# Shaping a nanobody against PurS

The target is PurS, a subunit of phosphoribosylformylglycinamidine synthase from cyanobacteria: MPLFNARVQVSLRPSVLDPAGEATRAAAARLGVEGVKRLRIGKAIELDLEAPDRATAQARLKLLSDRLLANPVIEDWSLDLAEAG

The starting binder is a nanobody of 118 residues: QVQLVESGGGLVQAGGSLRLSCAASGSTSPPELMGWYRQAPGKQRDFLAVIFTDGGTIYADSVKGRFTISRDNAKNTAYLQMNSLKVEDTAVYYCAAVDEDDEISAYWGQGTQVTVSS

Predicted starting complex, target first:
């Protein structure tokens, strides 16, 4: 059965406040790093799955991303998917 | 509503093994997806593994080869077998479930503490 490597990027939607991003931007300014006008923090999730074909892998990763990896109210996600090997 | 109860957490020495269980109740059918996450102090909640009703699995790269997820659909229970445990595996482990017929993102358990000592 084919093995797939996947990376799911999860980020807050632009309209949602990112307190961790703002705290990091403020900390950078205190360290002397000036000029950072916007800082947003997200998650990159790397995983493997076995599936009979790419369509099945994509459907399973969509379910996982929509329901568990991202909060659909406030976050978007994107997927990079490759057959291994 | 689906309710999840984790068990099997505790104190274990590095190199040891531990098996977590998560029993789902309050649904007439097995959840489409059951899985495990963990959260160490001061860190974000990390994805570990999920298992589908047909036995298909997805693992995070960080635990592949050491952790094995399984499920018993008749008991609506998922298991996480954790081998070769390291101190960095210390965290609260959370069970999650997705019911295909429910529009809610996911159901979460209360968590069970796993502590790995050197």

The site on PurS pairs a helix with a strand. The helix presents leucines, including L63, L64 and L68, alongside the positively charged R60 and R67. The strand alternates acidic E46 and D48 with hydrophobic L47 and L49. The nanobody meets this surface with its framework and its binding loops, CDR1, CDR2 and CDR3. Numbering runs sequentially along each chain and follows no antibody scheme.

All structures and binding outcomes here are computed rather than measured. Each step edits the best design so far, called the reference, and is compared with it.

## CDR2 and CDR3 along the helix

Step 1 is D54->H, and the sequence containing it is predicted to bind more loosely. In the reference, D54 of CDR2 forms a salt bridge with the target's R60. Histidine has no negative charge to offer, which may explain the loss, although the variant cannot be placed reliably on the target. D54 stays.

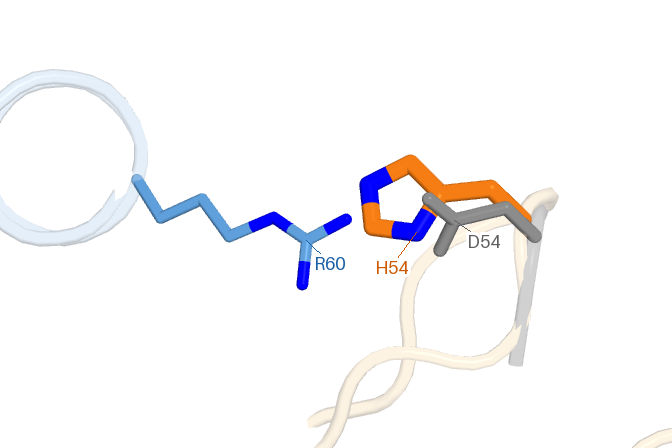
D54->H is laid onto the reference pose near target R60, with the old side chain gray, the new one orange and the target blue. In every panel, a dashed line is a polar contact in that particular model; the description keeps to bonds found in a majority of the models.

If we introduce F52->Q in step 2, we can expect looser binding. This CDR2 phenylalanine rests against the target's R60 and L63. The variant's pose is uncertain, but a flexible, polar glutamine is probably a poor substitute for the broad face of the ring. The edit is dropped.

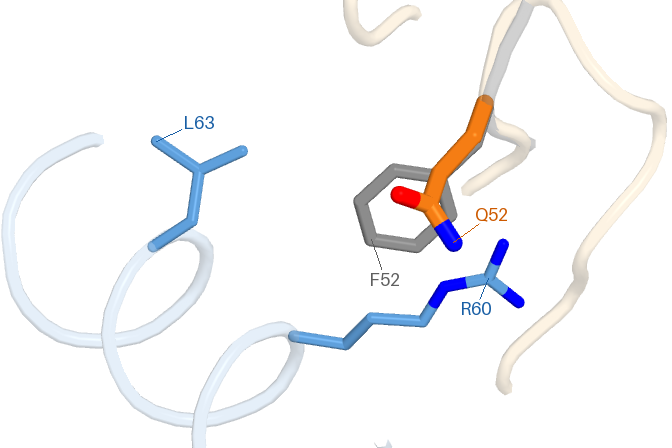
F52->Q is overlaid on the reference pose beside target R60 and L63.

Following A96->N in step 3, the target is predicted to be bound less well. A96, at the base of CDR3, only grazes the target's L68. Asparagine would bring a larger, polar group next to that leucine, a plausible mismatch, though there is no dependable model of the new contacts. Alanine remains.

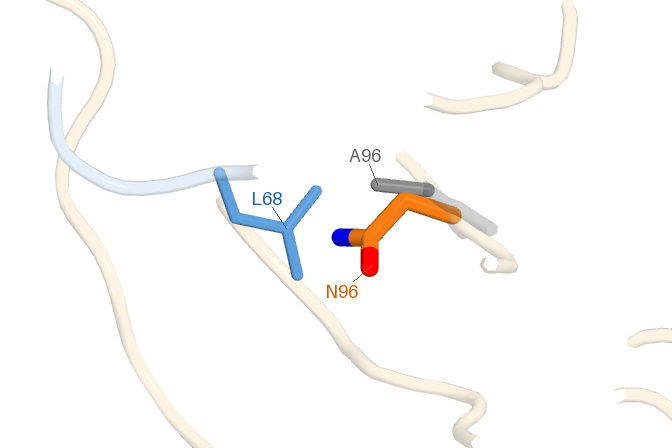
A96->N is shown next to target L68.

The sequence containing I58->F, step 4, has weaker predicted binding. I58 of CDR2 spans strand and helix, touching the target's L47, L49 and L64. Phenylalanine is also hydrophobic, yet the variant has no convincing placement. The rigid ring may be too bulky for this spot, and it is not kept.

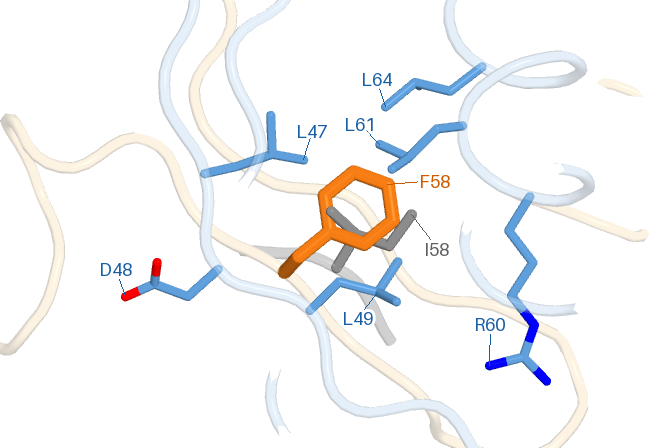
I58->F appears among target residues including L47, L49 and L64.

If we try I58->N in step 5, the prediction is again looser binding. The complex is too uncertain to read, but a polar amide would be expected to suit those same leucines poorly. Together, the two substitutions suggest that this position needs both hydrophobicity and a particular shape. Isoleucine stays.

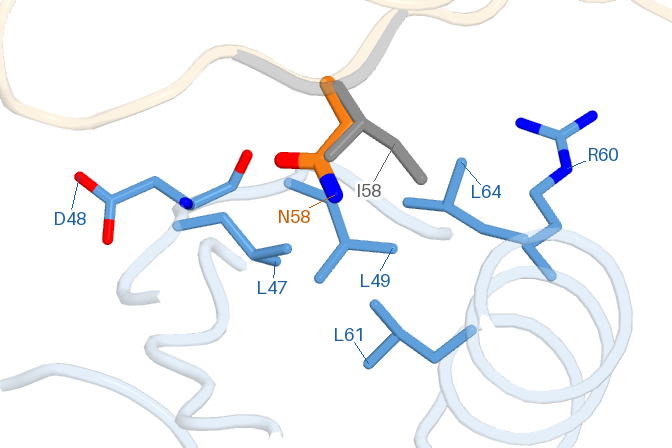
I58->N is laid onto the reference pose near target L47, L49 and L64.

Following V98->W in step 6, modelled binding is worse than the reference's. V98 of CDR3 sits against the target's R67 and L68. Tryptophan is much larger and may crowd the helix, although no reliable pose is available to show it. The valine is retained.

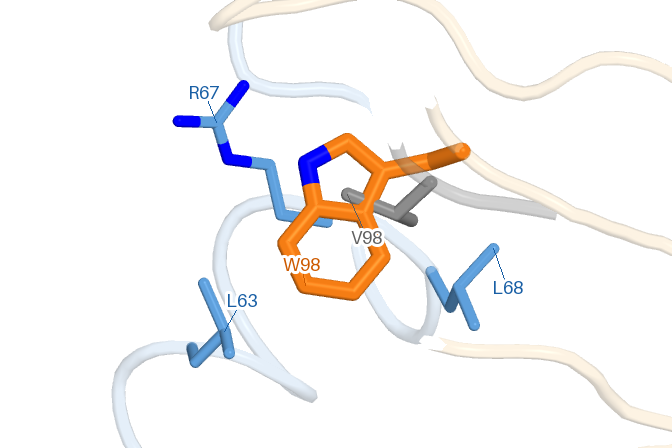
V98->W is drawn with target L63, R67 and L68.

In step 7, the sequence containing F52->N is predicted to hold the target more loosely. Like glutamine, asparagine removes the ring that covers the target's R60 and L63 and leaves the binding geometry unresolved. Both results point to a need for nonpolar surface here, and F52 stays.

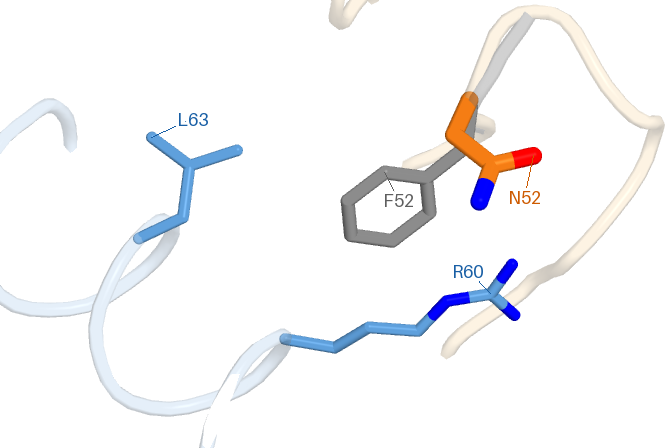
F52->N is overlaid on the reference pose with target R60 and L63.

If we introduce I104->V in step 8, we can expect roughly steady binding. Either residue at this CDR3 position hydrogen-bonds to the target's R67 through its own backbone, so trimming the side chain presumably matters little. With no clear gain, the starting design remains the reference.

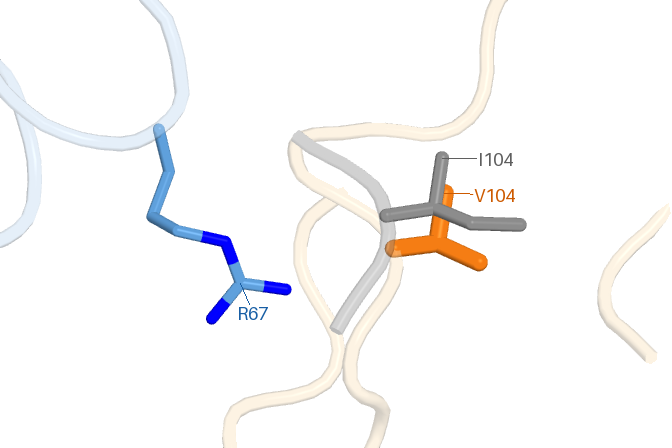
I104->V is shown beside target R67.

## The edge of the strand

Following Y59->F in step 9, the target is predicted to be bound far better. Both before and after, this CDR2 residue forms a backbone-to-backbone hydrogen bond with the target's D48. The edit removes only a hydroxyl group and preserves the aromatic ring, and the contacts do not explain so large a gain. The F59 design becomes the reference.

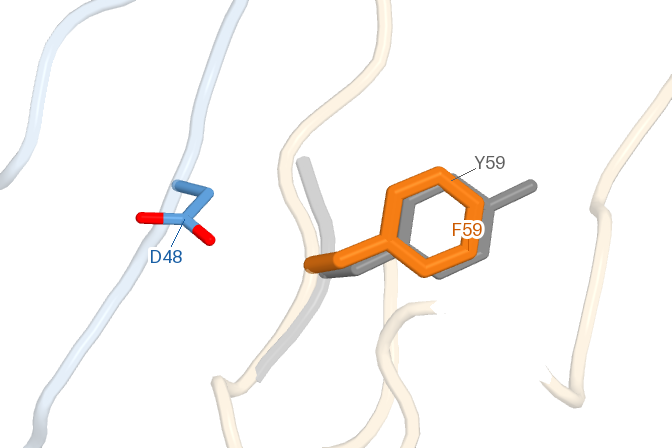
Y59->F is shown alongside target D48.

## CDR1 and the helix leucines

Step 10 pairs L33->F with G56->T, and the sequence containing them is predicted to bind far more loosely. In the current reference, L33 of CDR1 contacts the target's L68, while G56 of CDR2 just brushes its R60. The variant yields no trustworthy pose. The ring could crowd the helix, or threonine could restrict a backbone that glycine leaves flexible, but the effects cannot be separated. Neither edit is kept.

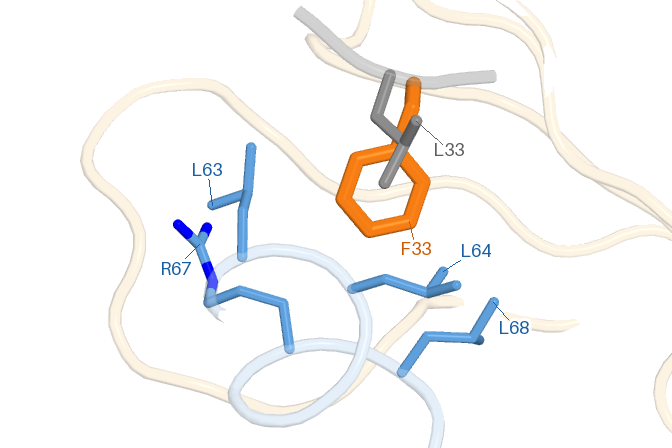
L33->F is drawn with target L63, L64, R67 and L68.

If we introduce L33->M in step 11, we can expect tighter binding. Where leucine meets only the target's L68, methionine reaches L63, L64 and L68. Its longer, unbranched chain probably adapts better to this leucine surface. Elsewhere, binder I58 gains contact with target L61, while binder D102 loses its backbone hydrogen bond to R67 and binder A106 eases off L68. M33 is carried forward.

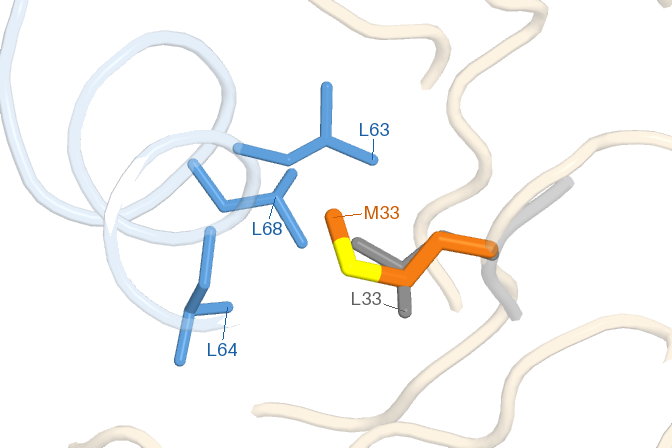
L33->M appears with target L63, L64 and L68.

## The loops near R67, D48 and R60

Following T53->E and D99->Y in step 12, modelled binding is better than the reference's. Position 53 in CDR2 has no consistent target contact in either form. In CDR3, D99 only skims the target's R67, whereas Y99 hydrogen-bonds to it through the backbone. Binder S105 also gains a backbone bond to R67, and binder F52 regains contact with L63. The loops may be settling more favorably on the helix, but neither edit can be credited alone. Both enter the reference.

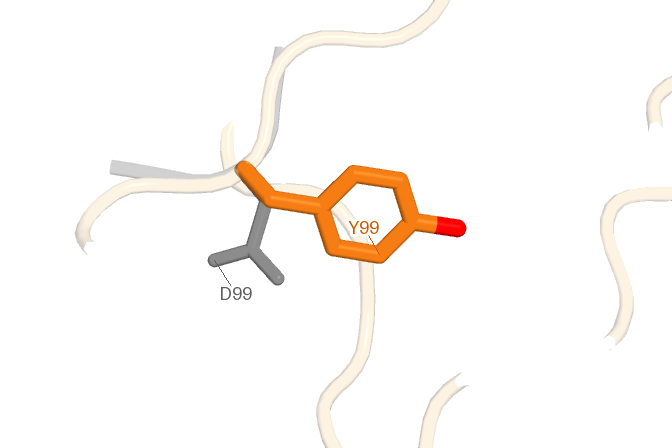
D99->Y is shown with no target residue close enough to draw.

In step 13, the sequence containing F59->K and A106->I is predicted to bind far more loosely. K59 keeps the backbone bond to the target's D48. In CDR3, I106 presses against the target's R67 and L68, which alanine hardly reaches, but binder Y99 and I104 lose their backbone bonds to R67. The added bulk may displace the loop, or losing the ring at 59 may be costly. Both edits are discarded.

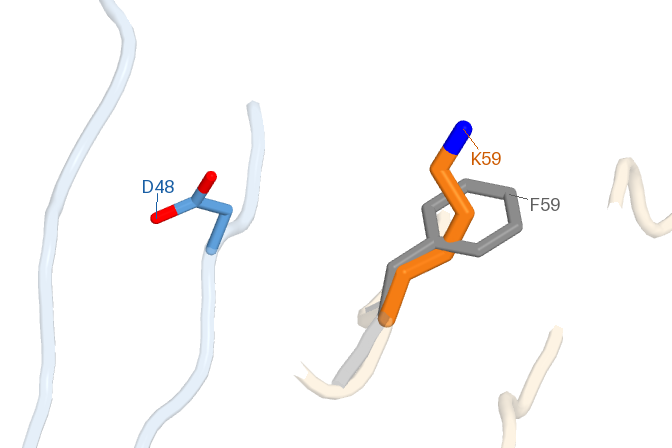
F59->K is shown next to target D48.

If we introduce F59->I by itself in step 14, the prediction is far looser binding. The backbone bond to the target's D48 disappears, leaving only glancing contact with L47 and D48. Binder F47 loses target L47, and binder I58 loses R60 and L61, although binder Y37 gains contact with L68. Hydrophobicity alone seems insufficient at 59, where a plain aromatic ring may help seat the surrounding residues. F59 stays.

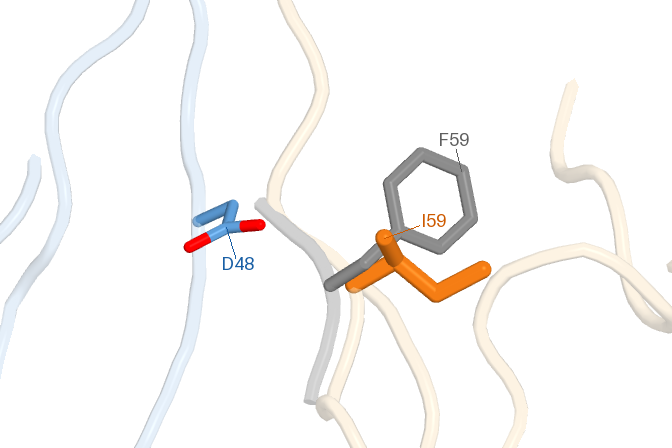
F59->I is drawn beside target D48.

Following D54->T and Y99->H in step 15, the target is expected to be bound far worse. In the reference, D54 pairs with the target's R60 and the backbone of Y99 bonds to its R67. The variant cannot be positioned with confidence. Losing the negative charge would fit the result of step 1, but the histidine may contribute too. The reference is unchanged.

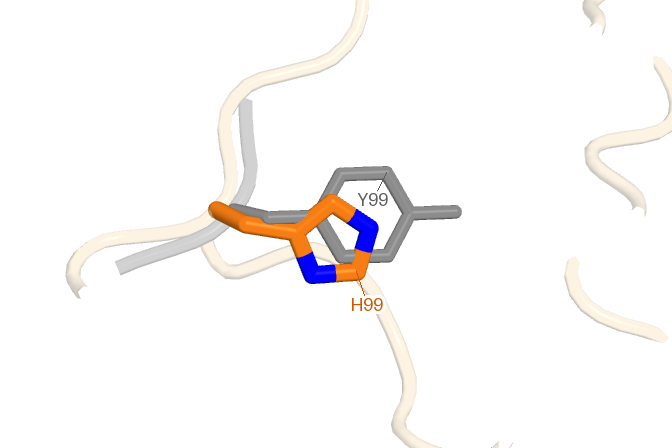
Y99->H appears with no target residue near enough to be drawn.

## Around L63 and R60

The sequence containing E32->F, step 16, has far weaker predicted binding. Both glutamate and phenylalanine at this CDR1 position lie against the target's L63, but with the ring present, the binder's neighboring M33 loses its own contact with that leucine. The ring may be competing with methionine for space. The edit is dropped.

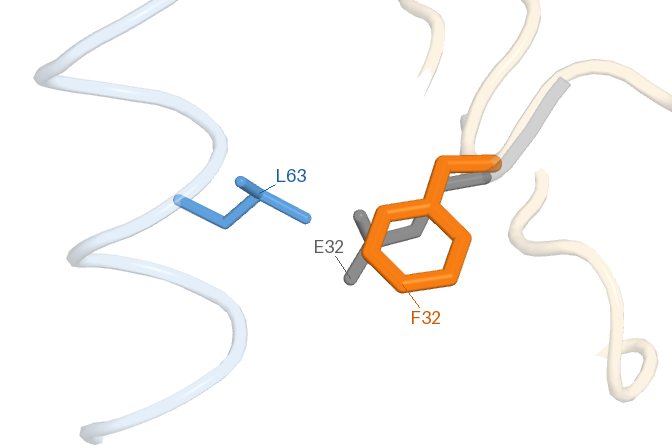
E32->F is shown with target L63.

If we introduce E32->D in step 17, we can expect about the same binding. The shorter aspartate has no steady target contact. Binder Y37 and A96 gain contact with target L68, and binder E100 with L63, while binder K64 loses its salt bridge to D48 and binder I104 its backbone bond to R67. These shifts may offset one another, and direct contact from position 32 appears dispensable. E32 remains.

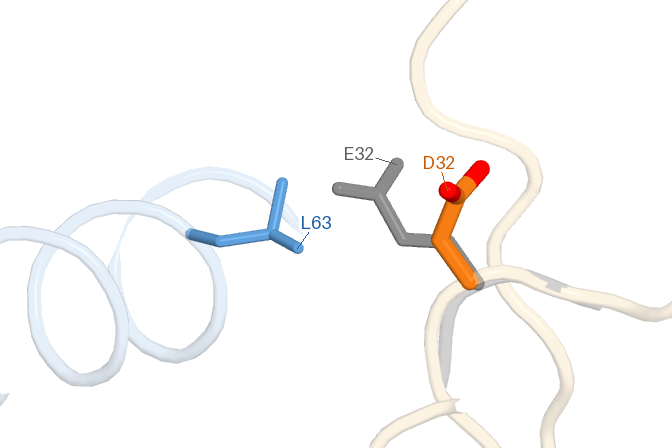
E32->D is drawn near target L63.

Following F52->S and D54->E in step 18, predicted binding is far worse than the reference's. Serine removes the ring that lies on the target's R60 and L63, while glutamate keeps the charge that pairs with R60 but extends its reach. No reliable complex emerges. The earlier polar edits at 52 make serine a likely contributor, though glutamate is never tested alone. Neither is kept.

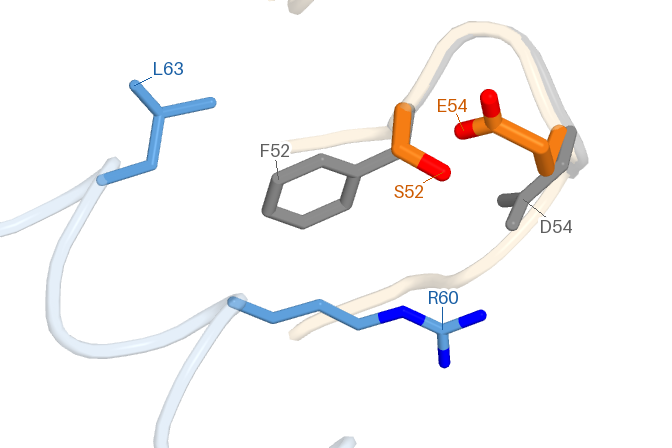
F52->S and D54->E are laid onto the reference pose beside target R60 and L63.

## The whole interface

The best design overall carries L33->M, T53->E, Y59->F and D99->Y. It is predicted to bind far better than the start, and its interface is modelled with confidence.

Its sequence is: QVQLVESGGGLVQAGGSLRLSCAASGSTSPPEMMGWYRQAPGKQRDFLAVIFEDGGTIFADSVKGRFTISRDNAKNTAYLQMNSLKVEDTAVYYCAAVYEDDEISAYWGQGTQVTVSS

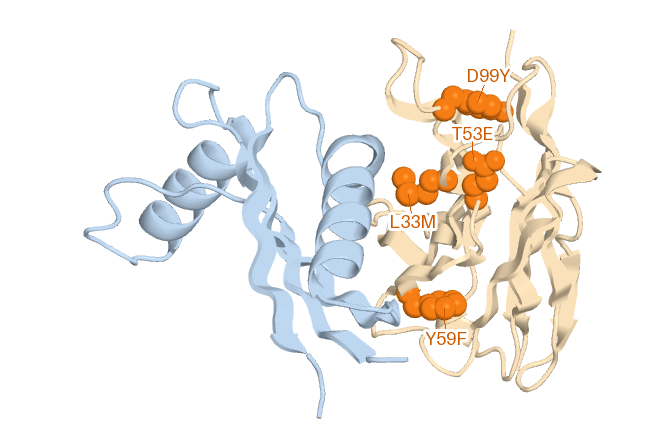
The final complex shows the target in pale blue and the binder in pale orange, with side chains that differ from the start as orange spheres.

Against the leucines of PurS, the predictions favor hydrophobic side chains of well-matched size: flexible methionine at binder position 33, phenylalanine at 52, isoleucine at 58 and compact valine at 98. The binder's F47, V50 and W108 complete this surface, though no step tests them.

Around that core, they favor aspartate at 54 facing the target's R60, and a CDR3 that offers backbone hydrogen bonds to R67 from positions 99, 104 and 105. Along the strand, binder positions 59 and 61 pair with the backbone of target D48 and E46, and phenylalanine is the best residue tried at 59.

The predictions tolerate conservative shortening at 32 and 104. They disfavor polar replacements at 52, 58 and 96, large rings at 32, 58 and 98, and giving up the acid at 54 or the ring at 59. Above all, they favor side chains that cover the leucines while leaving neighboring contacts and backbone bonds in place.